Mutating an antibody Fv against a bacterial DUF3024 domain-containing protein

The target, a DUF3024 domain-containing protein: MAFSEFEQKRYEKIVGSYIETRRPEPRIRDKLDISYRISGQSIEVFEVRPNWRDSSIIHEHPIAKATYVRTKNNWKIYWMRADLKWHGYEPDSTVKTLEQFIGVIDTDEFGCFWG

The starting Fv, numbered sequentially along each chain: VH: DVQLQESGPSLVKPSQTLSLTCSVTGDTFRVRTWSWIRKFPGNRLEYMGFVSLFGTTRYNPSLKSRISITRDTSKNQYYLDLNSVTTEDTATYYCANGAFEYWGQGTLVTVSA VL: DIVLTQSPATLSVTPGNSVSLSCRASQSISDELHWYQQKSHESPRLLIKYTSESVSGIPSRFSGSGSGTDFTLSINSVETEDFGMYFCQQNYSSPRTFGGGTKLEIK

Computed backbone of the complex, before any changes:
């Protein structure tokens, strides 16, 4: 079930504010940026890198994903491993709020998300 | 290719602060979270702590409030301060990225009167 | 803290033979177990991550297996450059911890 219009606006404010706080300075964004996407019941965070030969081609490198589980009213956290698949984030597999998901990826306690 | 290199004193007196620098050169985008690990005599490895891409720190509770990890991203350097050292802090100190994939050479620090 | 117990402490092997090194965790750590090699006068080198995931630049004779509490590093046809210390390390619970190591030496 997709997010309601109200839910989507709320989550965009929360994640969007975080992403804006953490984006690299404007002068390097044409080489490396971060962004997010809301899709279905999931919020994905990714790095953005333009192709070095053709700057109109944009590469997105997945970092983290939070999927809302309505029956439990919590969020399942995923991260991208070298096999290029989403894996559950075993140290904190679920959190209660989107703000807590942001805290987990910002802290990056085990070096999984940002490198 | 990326290289990490520790620098600092090799001898520190008890009760002083041990201060080390890790310098990152080469492909510095490969190292965006920064850790310190130490190896005691007898081959015991201990994770000390790290600083995240965004400046958030996490420390091994065994070091309590004695440890501080800071960084200067404009210089591609990050720093370890370990306060109030004793002879039990004698170890080889390594810097590494957050995932422990890239390691420095290690620097032996002896704590002795 | 999660304790990782490595056995044996020392393993003597003739080059060309295969060996297995054990790491046992004090509680389940899912697949969050990593293996490092450290030769004399060198820094640790990541060999295997997440129990069995290969690392670029590591010879294919190194492989990992296990889950939960019992993990194994296998070295097929040991070569002379493989002698040294081997450590396991967990990323399941803070603080991150290492095993006590296994010394691989020439028989």
């Amino acid at each position: 079930m997709a997010f309601s219009e109200f839910e989507q606006k709320r989550y965009e404010k929360i994640v969007g504010s975080y992403i804006e706080t953490r984006r690299p300075e404007p002068r390097i964004r044409d080489k490396l940026d971060i962004s997010y996407r809301i899709s279905g019941q999931s919020i994905e965070v990714f790095e953005v890198r333009p192709n070095w030969r053709d700057s109109s081609i944009i590469h997105e490198h997945p970092i983290a994903k939070a999927t809302y589980v309505r029956t439990k009213n919590n969020w399942k956290i995923y991260w991208m491993r070298a096999d290029l698949k989403w894996h559950g984030y075993e140290p904190d597999s679920t959190v209660k709020t989107l703000e807590q998901f942001i805290g987990v990826i910002d802290t990056d306690e085990f070096g999984c998300f940002w490198g | 290719d990326v290289q990490l290199q520790e620098s600092g004193p090799s001898l520190v007196k008890p009760s002083q602060t041990l201060s080390l620098t890790c310098s990152v050169t080469g492909d510095t985008f490969r190292v965006r979270t920064w850790s310190w690990i130490r190896k005691f005599p007898g081959n015991r490895l201990e994770y000390m702590g790290f600083v995240s891409l965004f400046g958030t720190t996490r420390y091994n509770p065994s070091l309590k409030s004695r440890i501080s990890i800071t960084r200067d991203t404009s210089k591609n350097q990050y720093y370890l301060d370990l306060n109030s050292v004793t002879t039990e802090d004698t170890a080889t100190y390594y810097c590494a990225n957050g995932a422990f994939e890239y390691w420095g050479q290690g620097t032996l620090v002896t704590v002795s009167a | 803290d999660i304790v990782l117990t490595q056995s044996p402490a020392t393993l003597s092997v003739t080059p060309g033979n295969s060996v297995s090194l054990s790491c046992r965790a004090s509680q389940s750590i899912s697949d969050e177990l990593h293996w490092y090699q450290q030769k004399s006068h060198e820094s640790p080198r990541l060999l295997i991550k997440y129990t069995s995931e290969s690392v670029s630049g590591i010879p294919s004779r190194f492989s990992g297996s296990g889950s939960g509490t019992d993990f194994t590093l296998s070295i097929n046809s040991v070569e002379t450059e493989d002698f040294g210390m081997y450590f396991c390390q967990q990323n399941y619970s803070s603080p991150r911890t290492f095993g006590g190591g296994t010394k691989l030496e020439i028989k």

Every structure and every statement about binding here came from computation, not measurement.

The first candidate was VL Arg96Asp. This CDR-L3 arginine had hydrogen-bonded to the backbone of target Glu109 and rested against target Phe110. Computed binding went down sharply, and the starting design remained the running best. No reliable pose emerged, but swapping a positive charge for a negative one beside a glutamate probably introduced repulsion.

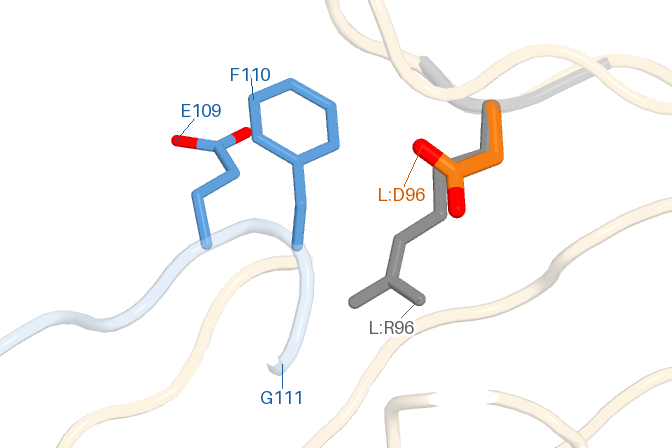
VL Arg96Asp laid onto the earlier pose near target Glu109, Phe110 and Gly111, with the old side chain gray, the new one orange and target residues blue. Dashes in these pictures mark polar contacts in a single prediction; the discussion ignores those that don't recur across predictions.

VH Ser52Tyr/Arg58Val changed two CDR-H2 residues. The serine had grazed target Asp106 and Thr107, while the arginine had contacted both Thr107 and Glu109, with a hydrogen bond to the former and a salt bridge to the latter. The pair was predicted to destabilize the complex severely. The pose was too uncertain to read; crowding by tyrosine and loss of the salt bridge were both plausible causes.

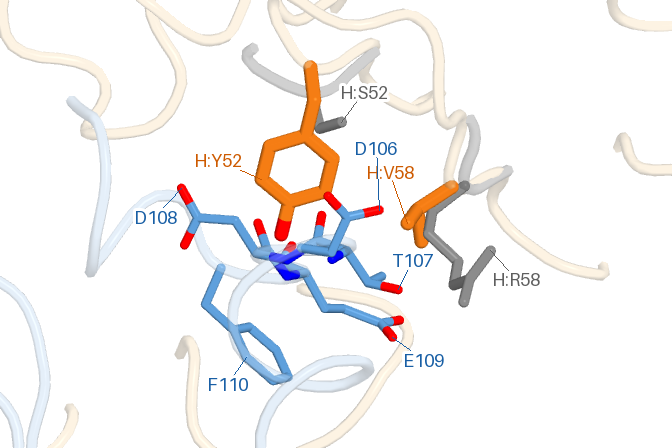
VH Ser52Tyr/Arg58Val laid onto the earlier pose beside target Asp106 through Phe110.

VH Phe54Gly/Arg58Phe replaced the same arginine along with a CDR-H2 phenylalanine that had lain against target Arg22, Asp106 and Trp114. The result was a predicted loss. VH Gly54 only brushed Asp106, VH Phe58 only brushed Glu109, and CDR-H1 lost polar bonds to target Glu47, Trp114 and Gly115. Reduced packing and the missing salt bridge to Glu109 could each have contributed.

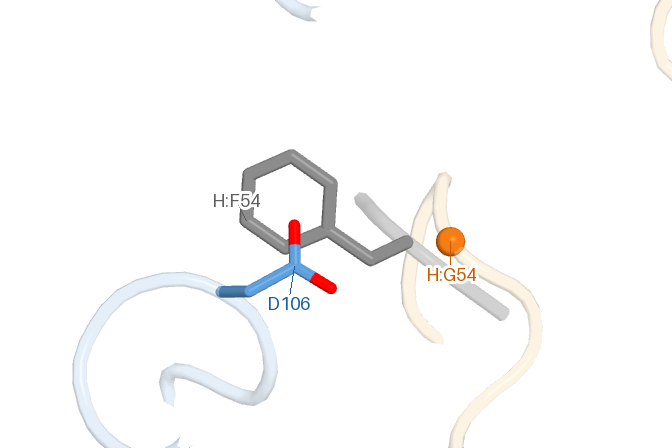
VH Phe54Gly near target Asp106, with the old binder laid onto the new pose.

In VL Tyr50Ile/Ser94Met, the CDR-L2 tyrosine had leaned on target Trp79 and Arg81, and the CDR-L3 serine had hydrogen-bonded to target Glu109. The candidate was expected to reduce affinity and was dropped. Isoleucine kept both of the tyrosine's partners, whereas methionine touched target Phe110 and made no hydrogen bond. That lost bond may have mattered, as may the flat ring, which generally suits tryptophan and arginine neighbors.

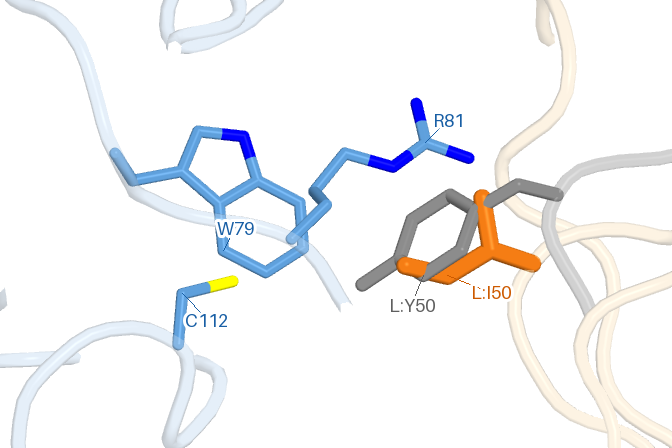
VL Tyr50Ile beside target Trp79, Arg81 and Cys112.

VL Ser93His altered a CDR-L3 residue that had made only glancing contact with target Phe110. Computed binding was essentially unchanged, and the serine stayed. Histidine touched Phe110 just as lightly, suggesting that this position contributed little to the interface.

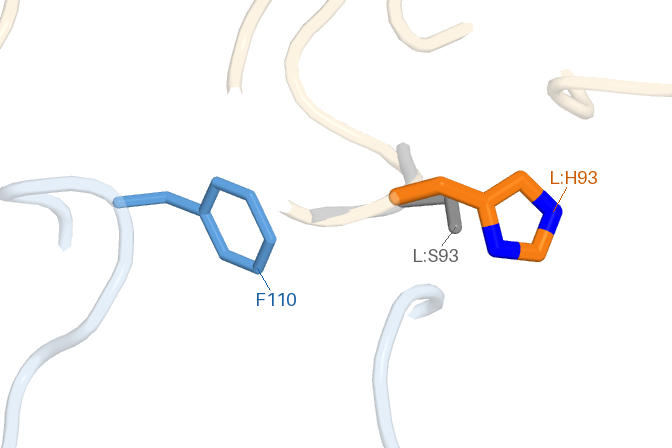
VL Ser93His near target Phe110.

VH Arg58Ser/Asn97Ser removed the arginine that engaged target Thr107 and Glu109, together with a CDR-H3 asparagine that skimmed target Gly115. A large predicted loss followed. VH Ser58 still hydrogen-bonded to Glu109, and VH Ser97 had no consistent partner. All three replacements of VH Arg58 had now accompanied losses, which suggested that its charge and reach mattered, although none was made alone.

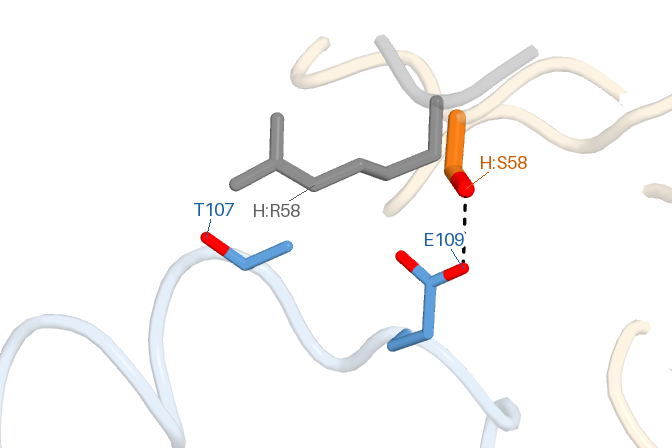
VH Arg58Ser beside target Thr107 and Glu109.

VH Val31Leu/VL Glu32Met changed the first CDR of each chain. The valine had made no lasting target contact, and the glutamate had sat against target Glu90. The pair was expected to enhance affinity and became the running best. Leucine reached target Gly115 and methionine settled on target Trp79 and Pro91, although VH Arg32 lost its bonds to target Glu47 and Trp114. Added nonpolar contact and relief of repulsion between two glutamates were likely reasons, but neither mutation could be credited separately.

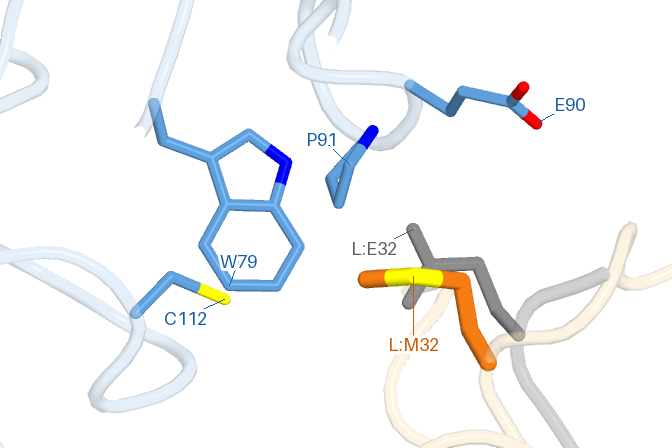
VL Glu32Met among target Trp79, Glu90, Pro91 and Cys112.

VH Gly98Ala added a methyl group in CDR-H3, where glycine had lightly touched target Phe110, Gly111 and Gly115. Computed binding went up, and the mutation joined the running best. Alanine kept those faint contacts and added others with target Asp108 and Glu109, while VL Met32 slipped off target Pro91. The methyl may have filled a small gap or stiffened the loop; such light contacts did not settle the question.

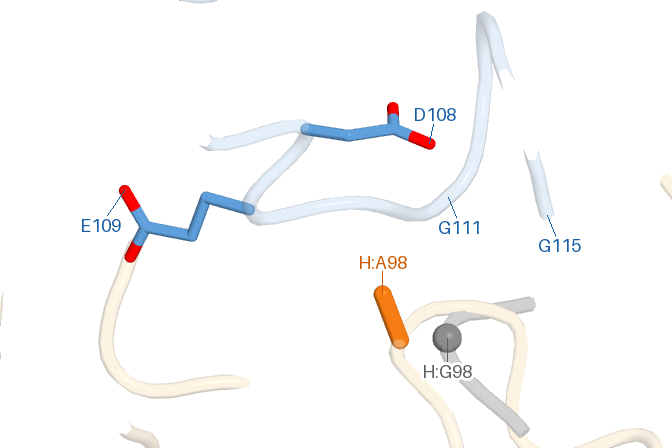
VH Gly98Ala near target Asp108, Glu109, Gly111 and Gly115.

Next came VH Thr33Lys/VL Asp31Phe. The CDR-H1 threonine had hydrogen-bonded to the backbone of target Thr107, and the CDR-L1 aspartate had formed a salt bridge with target Arg81. Computed binding fell steeply. Lysine kept the backbone bond and gained a salt bridge to target Asp108, while phenylalanine lay against Arg81 and target Glu90. The lost charge pairing with Arg81, or the cost of accommodating a long lysine, may have outweighed the new contacts.

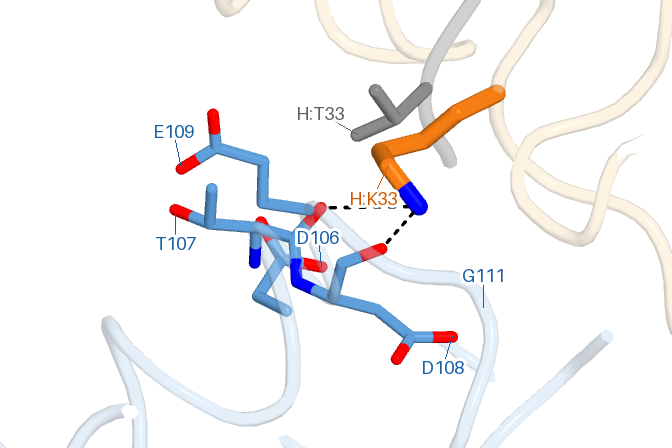
VH Thr33Lys beside target Asp106, Thr107, Asp108, Glu109 and Gly111.

VL Glu53Trp replaced a CDR-L2 glutamate that had also formed a salt bridge with target Arg81 and had touched target Ala82. Predicted affinity held level, and the mutation was not kept. Tryptophan rested on Ala82 and target Asp83 without the bridge. Either the new packing compensated, or this second bridge to Arg81 was worth little.

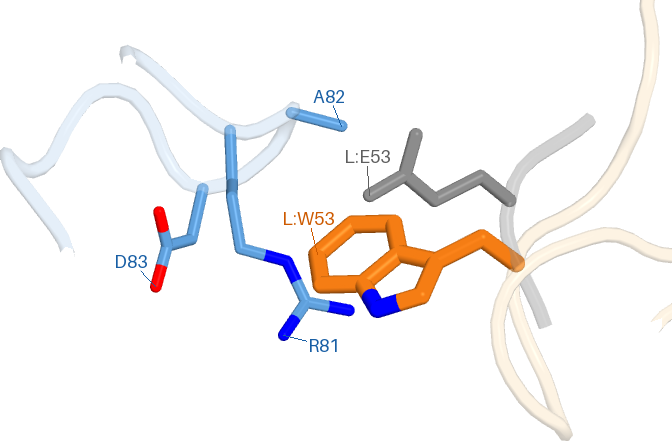
VL Glu53Trp beside target Arg81, Ala82 and Asp83.

VL Met32Ile/Arg96Tyr exchanged the methionine on target Trp79 and the arginine that met target Phe110 and the Glu109 backbone. The candidate was predicted to destabilize the complex greatly. Isoleucine left Trp79 and only grazed target Glu90. Tyrosine preserved the arginine's contacts and added a hydrogen bond to Glu109, but VL Asn91 and VL Ser94 lost theirs to Phe110 and Glu109. As with the earlier aspartate, removing positive charge at VL 96 may have hurt, though the lost Trp79 contact was another possible cause.

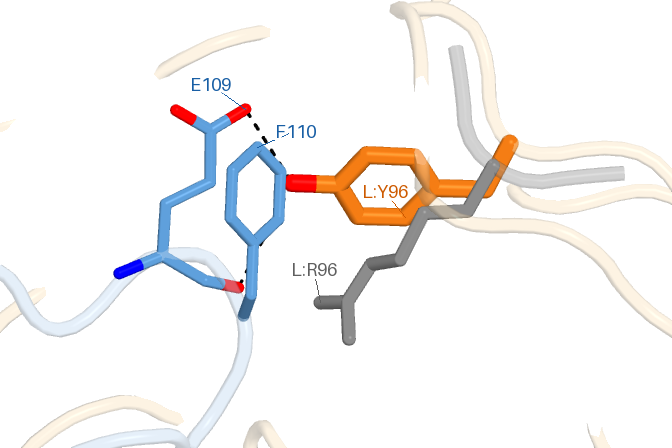
VL Arg96Tyr against target Glu109 and Phe110.

VH Phe54Leu revisited the CDR-H2 phenylalanine, which by now rested only on target Asp106. The outcome was a predicted gain, and this became the running best. Leucine touched both Asp106 and target Tyr18, and its backbone hydrogen-bonded to Asp106. CDR-H1 also shifted: VH Asp27 formed a salt bridge with target Arg27, VH Arg30 bonded to the backbone of target Thr21, and VH Leu31 left target Gly115. A less bulky hydrophobic side chain probably let the loops seat more closely.

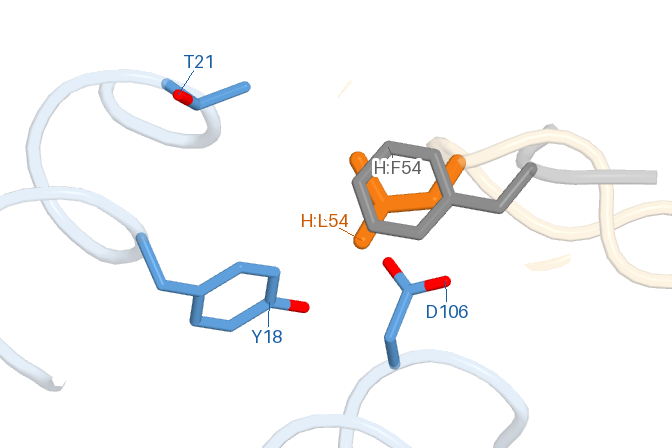
VH Phe54Leu among target Tyr18, Thr21 and Asp106.

VH Leu31Ile/Arg32Phe changed neighbors in CDR-H1. The leucine had nestled against target Arg22, Leu32 and Ile34, with its backbone bonded to Arg22, and the arginine had hydrogen-bonded to the backbone of target Trp114. There was no appreciable change in computed binding, and the running best stood. Isoleucine retained only the Arg22 contacts, while phenylalanine lay on Trp114 and target Gly115. Packing gained at one position may have offset what was lost.

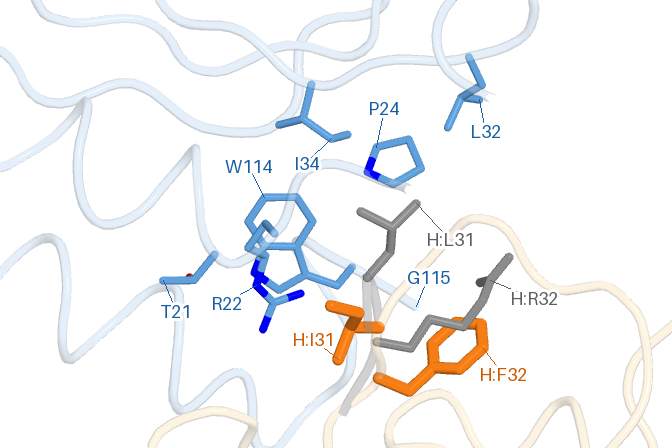
VH Leu31Ile/Arg32Phe near target Arg22, Leu32, Ile34, Trp114 and Gly115.

VL Asp31Glu lengthened the CDR-L1 acid paired with target Arg81. Predicted affinity stayed about the same, so aspartate was retained. Glutamate preserved the salt bridge, suggesting that either length could deliver the charge. VH Asp27 lost its bridge to target Arg27 and VL Met32 its contact with target Trp79, without evident cost.

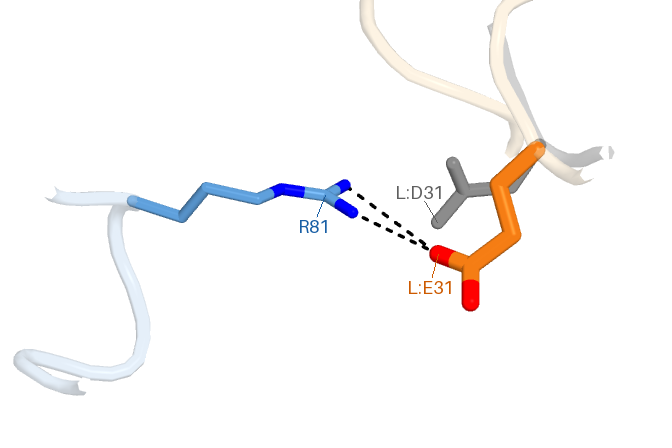
VL Asp31Glu beside target Arg81.

VL Glu53Ile returned to the other acid on target Arg81, the one that also touched target Ala82. The mutation was predicted to be neutral and was set aside. Isoleucine kept only the Ala82 contact. With two quite different uncharged residues tolerated here, this salt bridge appeared dispensable, perhaps because VL Asp31 already paired with the same arginine.

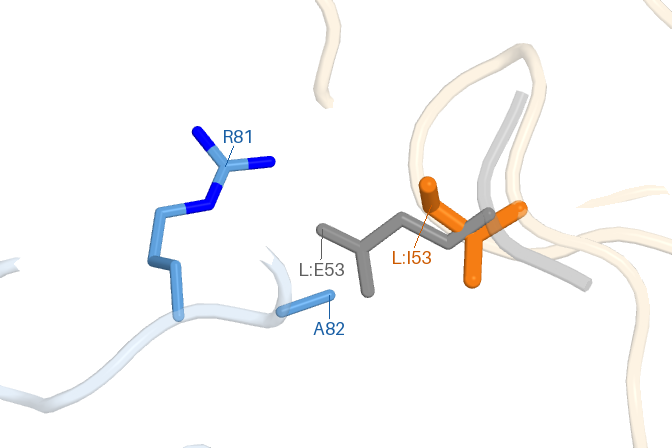
VL Glu53Ile beside target Arg81 and Ala82.

VH Ser52Trp/Leu54Phe put two aromatic residues into CDR-H2. The serine had by now hydrogen-bonded to target Asp106 and fitted against it and Thr107; the leucine had touched target Tyr18 and bonded to Asp106 through its backbone. The pair was expected to reduce affinity substantially. Tryptophan kept the serine's contacts, but phenylalanine met only target Thr21, and hydrogen bonds from VH Thr33 to Asp106 and from VH Tyr47 to target Glu109 disappeared. Undoing the favorable leucine probably explained part of the loss, and bulk at VH 52 may have displaced its neighbors.

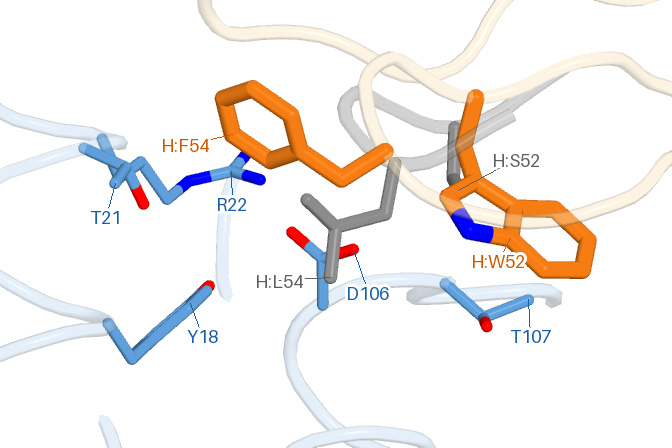
VH Ser52Trp/Leu54Phe among target Tyr18, Thr21, Arg22, Asp106 and Thr107.

VH Asn97Ile replaced the CDR-H3 asparagine, which now lay against target Gly115. Computed binding went down, and asparagine was kept. Isoleucine made no lasting contact, and VH Arg30 and VH Thr33 lost hydrogen bonds to the target backbone at Thr21, Arg23 and Asp106. Serine at this position had also failed to hold a contact, so asparagine's particular shape and polarity may have suited the target's C-terminus and helped position CDR-H1.

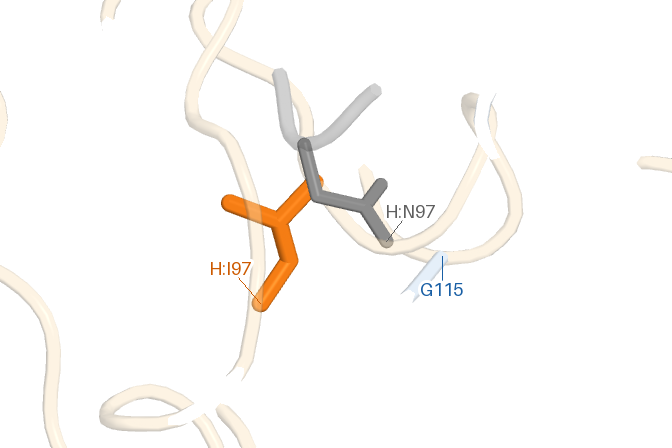
VH Asn97Ile near target Gly115.

VH Leu54Met exchanged the leucine on target Tyr18 and Asp106 for an unbranched residue of similar size. Computed binding scarcely moved, and leucine stayed. Methionine touched target Thr21 instead of Tyr18 but kept both the Asp106 contact and the backbone hydrogen bond. That bond, which phenylalanine lacked, therefore seemed more relevant than contact with Tyr18 itself.

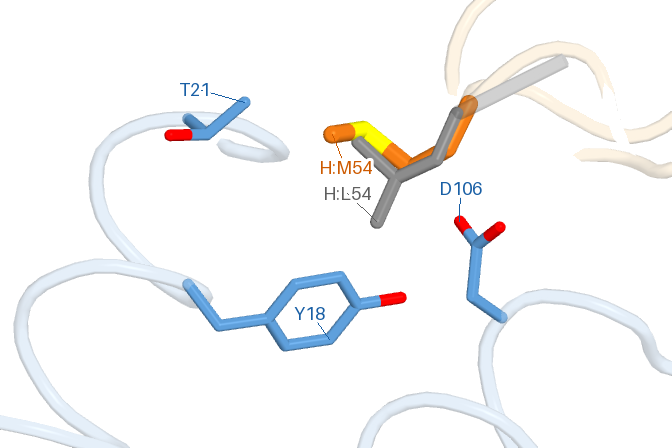
VH Leu54Met among target Tyr18, Thr21 and Asp106.

The best design overall carried VH Val31Leu/Phe54Leu/Gly98Ala and VL Glu32Met. It showed a large predicted gain over the starting Fv, with a confidently modelled interface.

Its sequence: VH: DVQLQESGPSLVKPSQTLSLTCSVTGDTFRLRTWSWIRKFPGNRLEYMGFVSLLGTTRYNPSLKSRISITRDTSKNQYYLDLNSVTTEDTATYYCANAAFEYWGQGTLVTVSA VL: DIVLTQSPATLSVTPGNSVSLSCRASQSISDMLHWYQQKSHESPRLLIKYTSESVSGIPSRFSGSGSGTDFTLSINSVETEDFGMYFCQQNYSSPRTFGGGTKLEIK

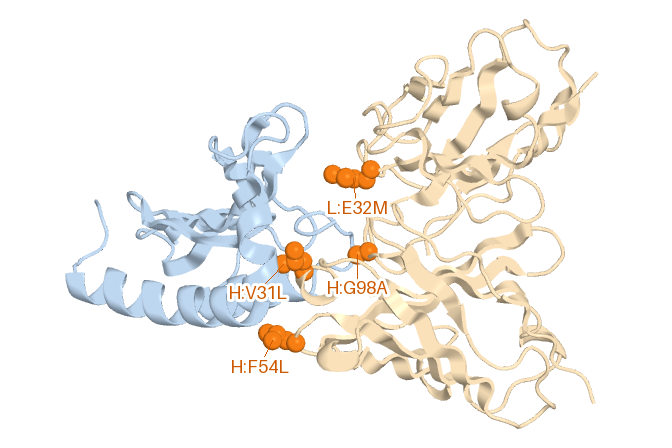
The final complex, with the target pale blue, the binder pale orange and side chains that differ from the start shown as orange spheres.

Taken together, the predictions favored a binder that gripped the target's acidic stretch from Asp106 to Glu109, and the adjoining Phe110, with positive charges and compact hydrogen-bonding residues. That meant arginines at VH 58 and VL 96, supported by VH Thr33, VH Tyr47, VH Ser52, VL Asn91 and VL Ser94. They also favored leucine or methionine at VH 54 beside target Asp106, alanine at VH 98, and asparagine at VH 97 against target Gly115.

On either side, the favored design placed VH Leu31 against target Arg22, Leu32 and Ile34, and VL Met32 and VL Tyr50 against target Trp79. Either acid served at VL 31 opposite target Arg81, while VL 53 and VL 93 tolerated the substitutions tried.

The clearest things to avoid, by these predictions, were an acid at VL 96, phenylalanine at VH 54 and isoleucine at VH 97. Removing VH Arg58, placing an aromatic ring at VH 52, and introducing VH Lys33 or VL Phe31 also appeared unfavorable, though that evidence came only from paired mutations.